The target was the tail completion protein gp17 from Methylorubrum: MTSAITLTIAMLKANVPVGAIVSDRIEPEMAKNDQLPRIVVRQASGRRTYGLAKTTGLREARVNVLCAAKTFTAADRLASAVIAALENGRHQTADGTRVKTFQDGDDTGTAEPNGSSFTRIVGFRVSASG

The starting design was a 91-residue minibinder: SEEKKEEEAELMELFLGMVRFMYRNYPEARKEIKEIFKKGVPKVEDFYAFMRKYMKKTNTQNADDYVKMFEEADFDPEDLIKRVKEIVKEN

The site was mostly helical and centered on a nonpolar stretch of the target, Val16 to Ile21. From the binder's first helix, Leu14, Met18 and Phe21 lay along this stretch, while Glu10 formed a salt bridge with target Arg77. Binder Thr58, Thr60 and Tyr66 gathered around target Val16 and Pro17, and binder Gln61 met target Ala84. All structures and outcomes described here are computed predictions, untested by experiment.

## Variant 1: F21H

Binder Phe21, which rested against target Val16 and Gly19, became histidine. The calculation disfavored the swap. Histidine kept both contacts, and binder Tyr26 gained a hydrogen bond to the target's Ala14 backbone, but a smaller, more polar ring probably covered this surface less well.

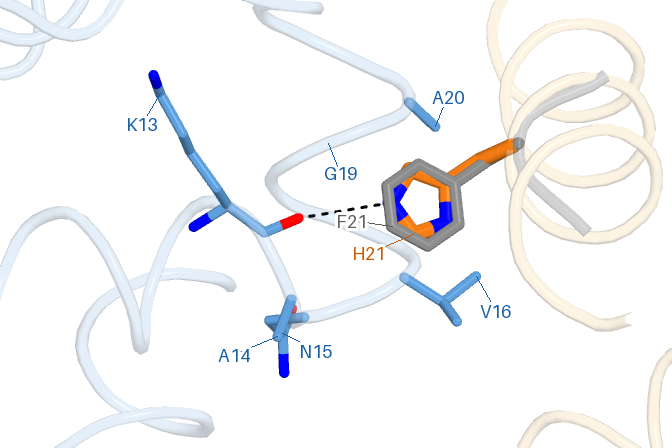
F21H near target Val16 and Gly19, with the old side chain gray, the new one orange and target residues blue. Dashes in these pictures mark polar contacts in a single prediction; the text counts only contacts that most of the models share.

## Variant 2: L11F

Phenylalanine replaced Leu11, a residue of the binder's first helix that only grazed target Arg77. The variant was predicted to bind worse. The ring made the same marginal contact, leaving the loss unexplained.

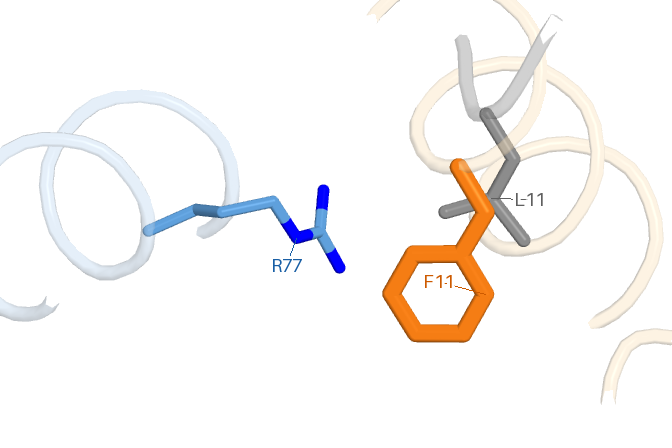
L11F beside target Arg77.

## Variant 3: M55V

Met55, in the binder's third helix, had no consistent target contact and was shortened to valine. The swap was predicted to be neutral and was not kept. Valine also failed to engage the target, and a new hydrogen bond from binder Gln61 to the target's Asn88 backbone brought no evident benefit.

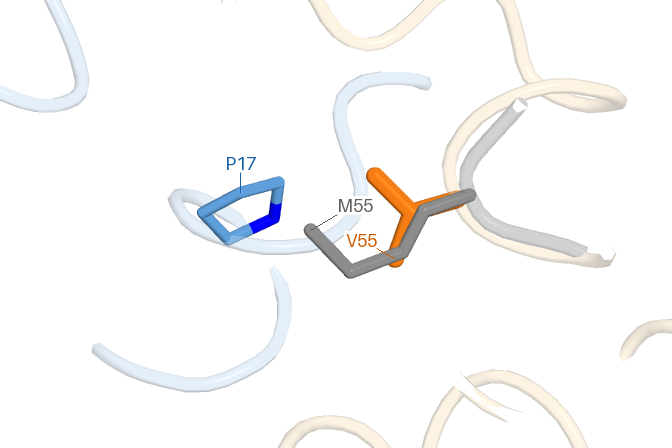
M55V shown with target Pro17.

## Variant 4: Y66D

Aspartate replaced Tyr66, which leaned on target Pro17 from the binder's fourth helix. This variant came out far behind in the prediction, and no reliable binding arrangement emerged. Aromatic rings pack well against proline, an interaction that a short, charged side chain probably could not replace.

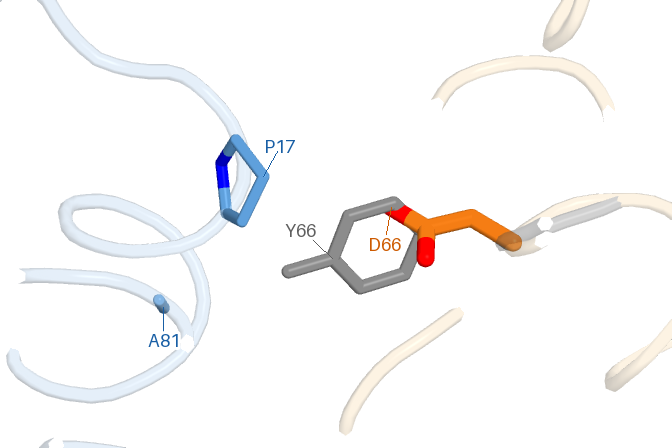
Y66D laid onto the earlier design's pose, with target Pro17 and Ala81.

## Variant 5: L14V

Binder Leu14, in contact with target Ile21, was trimmed to valine. The swap was predicted to diminish binding sharply, and the binder's placement became uncertain. Valine may have been too short to reach target Ile21, and its branching near the backbone is also less suited to a helix.

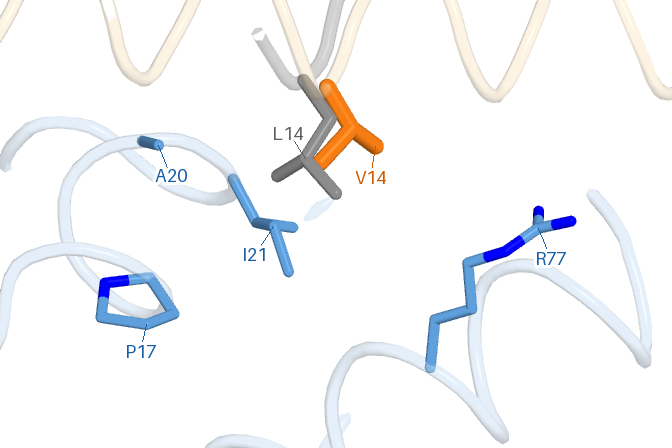
L14V with target Pro17, Ala20, Ile21 and Arg77.

## Variant 6: F21W

Binder Phe21, over target Val16 and Gly19, was enlarged to tryptophan. The change was predicted to be deleterious. Tryptophan retained both contacts and also reached target Ser23, suggesting that extra coverage did not make up for a poorer fit.

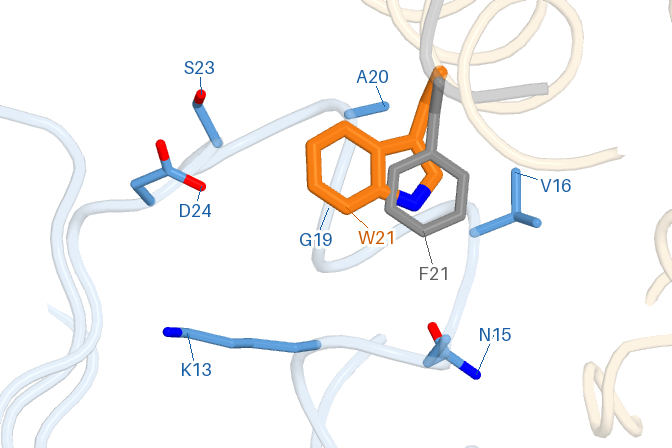
F21W near target Val16, Gly19 and Ser23.

## Variant 7: Y66S

Serine took the place of binder Tyr66, a partner of target Pro17. The calculation strongly disfavored this variant and gave no dependable structure for the complex. Keeping a hydroxyl apparently could not compensate for losing the ring and its reach.

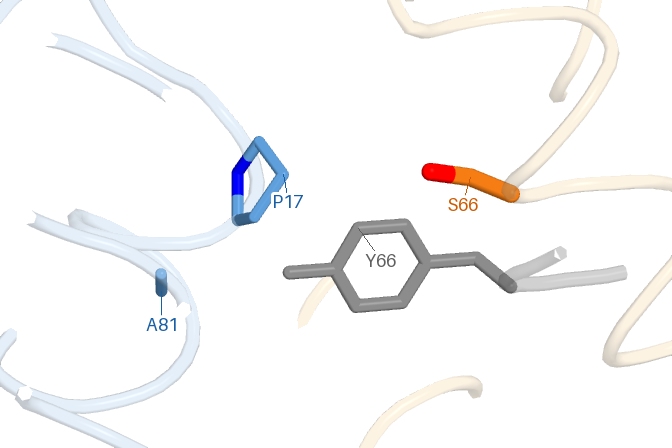
Y66S with target Pro17 and Ala81.

## Variant 8: Y66N

The same binder tyrosine, lying against target Pro17, became asparagine. The variant was predicted to bind much worse, with no well-defined position on the target. Since asparagine and serine are uncharged, the missing ring explained the losses here more plausibly than aspartate's charge alone.

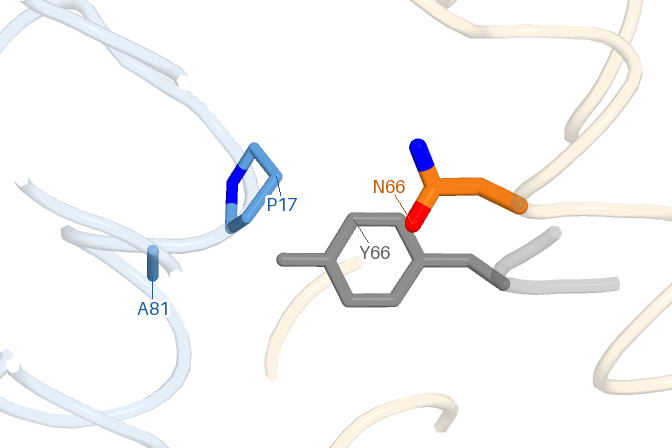
Y66N with target Pro17 and Ala81.

## Variant 9: Y26W

Tyr26, a binder loop residue that brushed target Ala14 and Val16, was swapped for tryptophan. The variant came out behind in the prediction. Tryptophan sat more firmly against target Val16 but no longer brushed Ala14; these contacts did not clearly account for the loss.

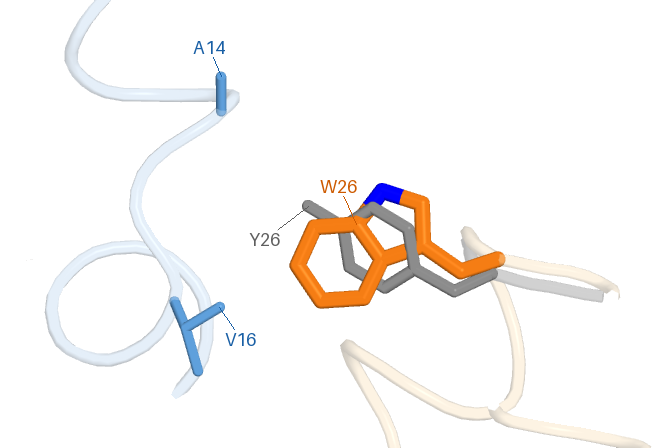
Y26W beside target Ala14 and Val16.

## Variant 10: T60F

Phenylalanine replaced Thr60, which touched target Pro17 from a binder loop. The swap was predicted to be highly deleterious, and the complex could not be modelled reliably. The large ring may have crowded a closely fitted part of the interface.

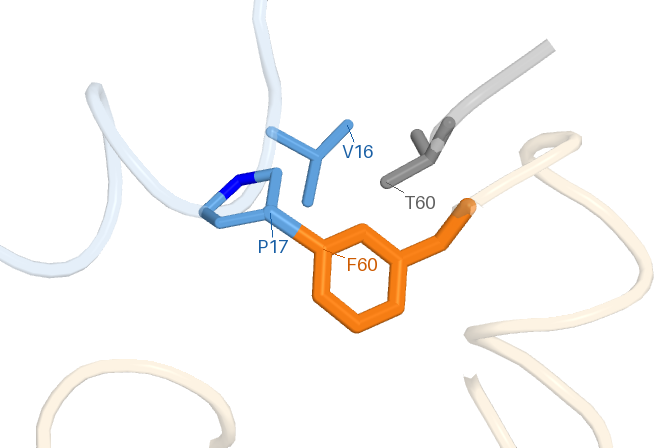
T60F near target Val16 and Pro17.

## Variant 11: F21D

Binder Phe21, covering target Val16 and Gly19, was changed to aspartate. Predicted binding diminished greatly, and no trustworthy contacts could be assigned. The swap likely both removed hydrophobic packing and presented a charge to a nonpolar surface.

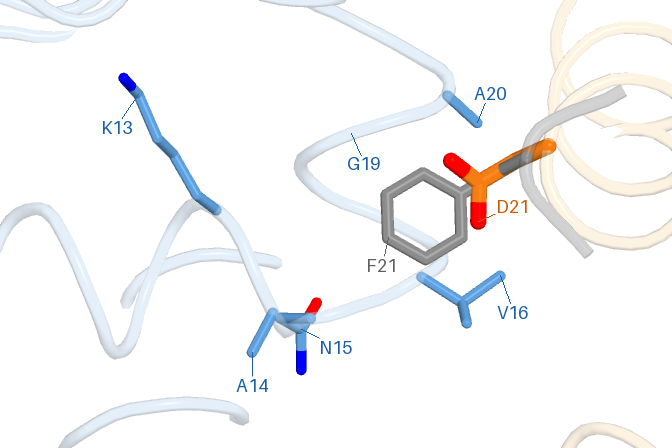
F21D with target Ala14, Val16 and Gly19.

## Variant 12: M55L

Binder Met55, which had no lasting contact with the target, became leucine. The calculation strongly favored this variant, and it replaced the starting design as the current lead. Leu55 settled against target Val16. Longer than valine and less flexible than methionine, leucine probably held a hydrophobic contact that neither could sustain.

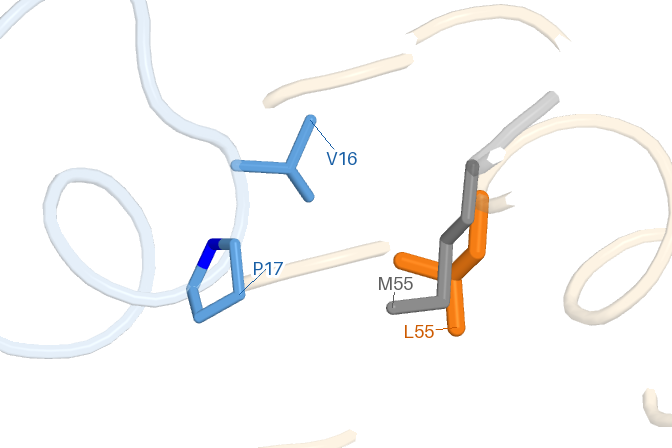
M55L near target Val16 and Pro17.

## Variant 13: T60I

With Leu55 in place, binder Thr60, next to target Pro17, was swapped for isoleucine. The variant was predicted to bind worse than the current lead. Isoleucine touched both target Val16 and Pro17, and binder Tyr26 also closed onto that valine. As with phenylalanine, added bulk or loss of the threonine hydroxyl may have suited this loop poorly.

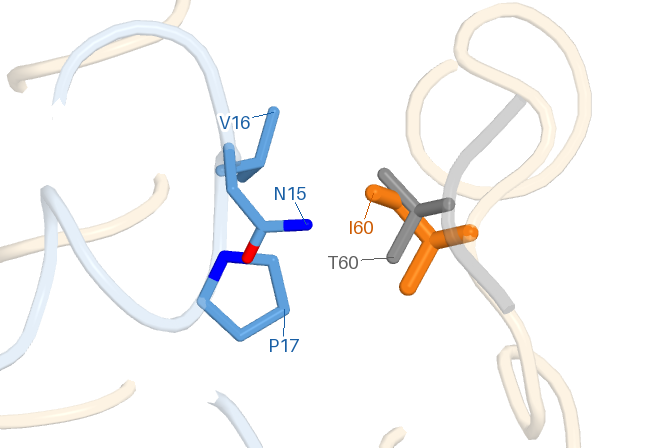
T60I with target Asn15, Val16 and Pro17.

## Variant 14: F21Y

In the current lead, binder Phe21 contacted target Ala14, Val16 and Gly19; here it became tyrosine. The variant fell far behind in the prediction. Tyrosine hydrogen-bonded to the target's Lys13 backbone and kept the Val16 and Gly19 contacts but lost Ala14, while binder Met22 gained contact with target Val16. Accommodating the hydroxyl may have cost more than the new bond returned.

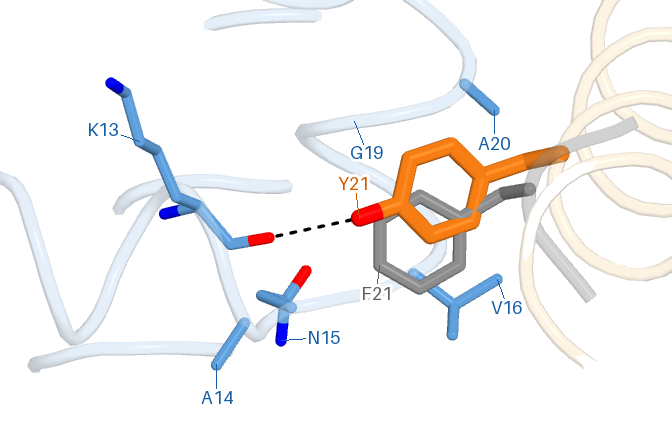
F21Y near target Lys13, Ala14, Val16 and Gly19.

## Variant 15: Y26Q

Glutamine replaced binder Tyr26, which lightly touched target Ala14 and Val16. The calculation disfavored the swap relative to the current lead. Only a faint contact with target Val16 remained. Together with the tryptophan result, this suggested that tyrosine's size and shape suited this edge of the site.

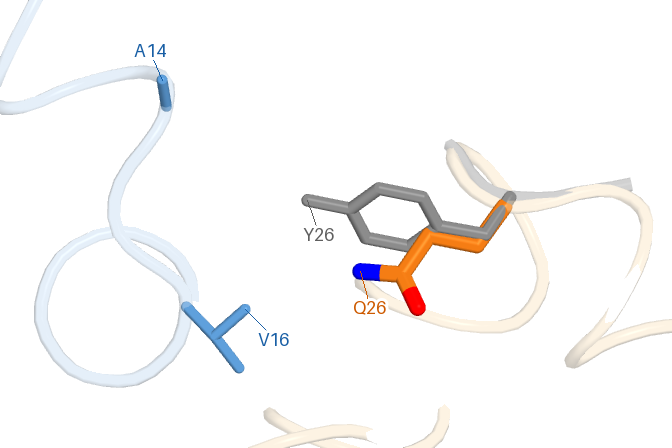
Y26Q beside target Ala14 and Val16.

## Variant 16: Q61K

Gln61, a binder loop residue resting on target Ala84, became lysine. The swap was predicted to boost binding and joined M55L in the current lead. Lysine preserved the contact and added a hydrogen bond to the target's Ala84 backbone, probably because its long, flexible side chain could bring an amino group to the carbonyl oxygen.

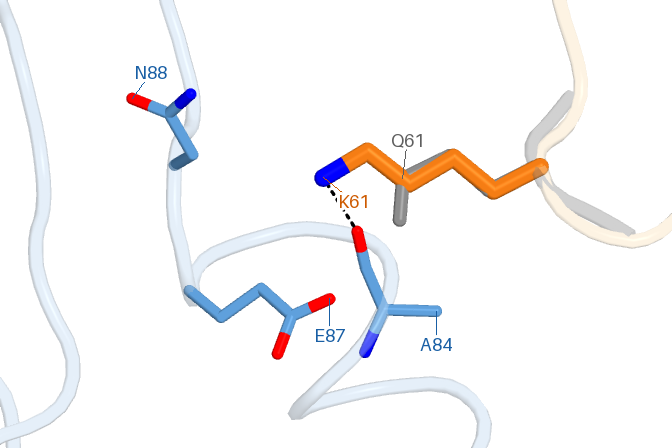
Q61K with target Ala84, Glu87 and Asn88.

## Final design and preferences of the site

The best design carried M55L and Q61K. It had a confidently modelled interface and was predicted to bind far better than the starting design.

Its sequence was: SEEKKEEEAELMELFLGMVRFMYRNYPEARKEIKEIFKKGVPKVEDFYAFMRKYLKKTNTKNADDYVKMFEEADFDPEDLIKRVKEIVKEN

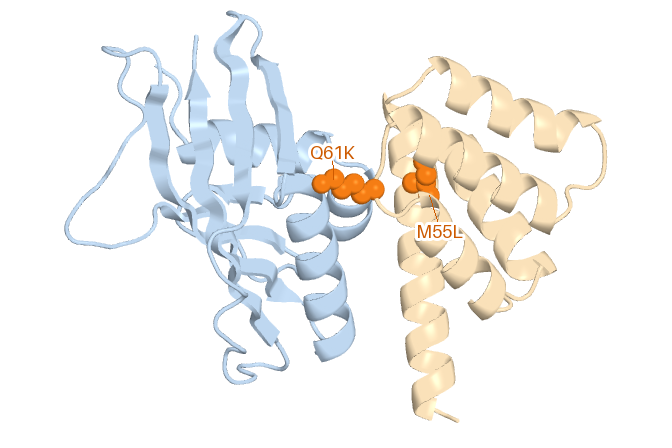
The final complex, with the target pale blue, the binder pale orange and the side chains changed by M55L and Q61K as orange spheres.

The predictions favored closely fitted hydrophobic cover of the target from Ala14 to Ile21. On the binder, this meant leucine at 55 against target Val16, leucine at 14 against target Ile21, a tyrosine ring at 66 on target Pro17, and phenylalanine at 21 across target Ala14, Val16 and Gly19. In the binder's loops, they favored tyrosine at 26, the small threonine at 60, and lysine at 61 to bond with the target's Ala84 backbone. Binder Met18, Thr58 and the salt-bridging Glu10 also belonged to the interface but were never varied.

The calculation disfavored short polar side chains at binder position 66, shortening at 14, bulkier nonpolar residues at 11 and 60, and larger or more polar replacements at 21. Additional contacts alone were a poor guide, since several variants gained them and were still predicted to bind worse.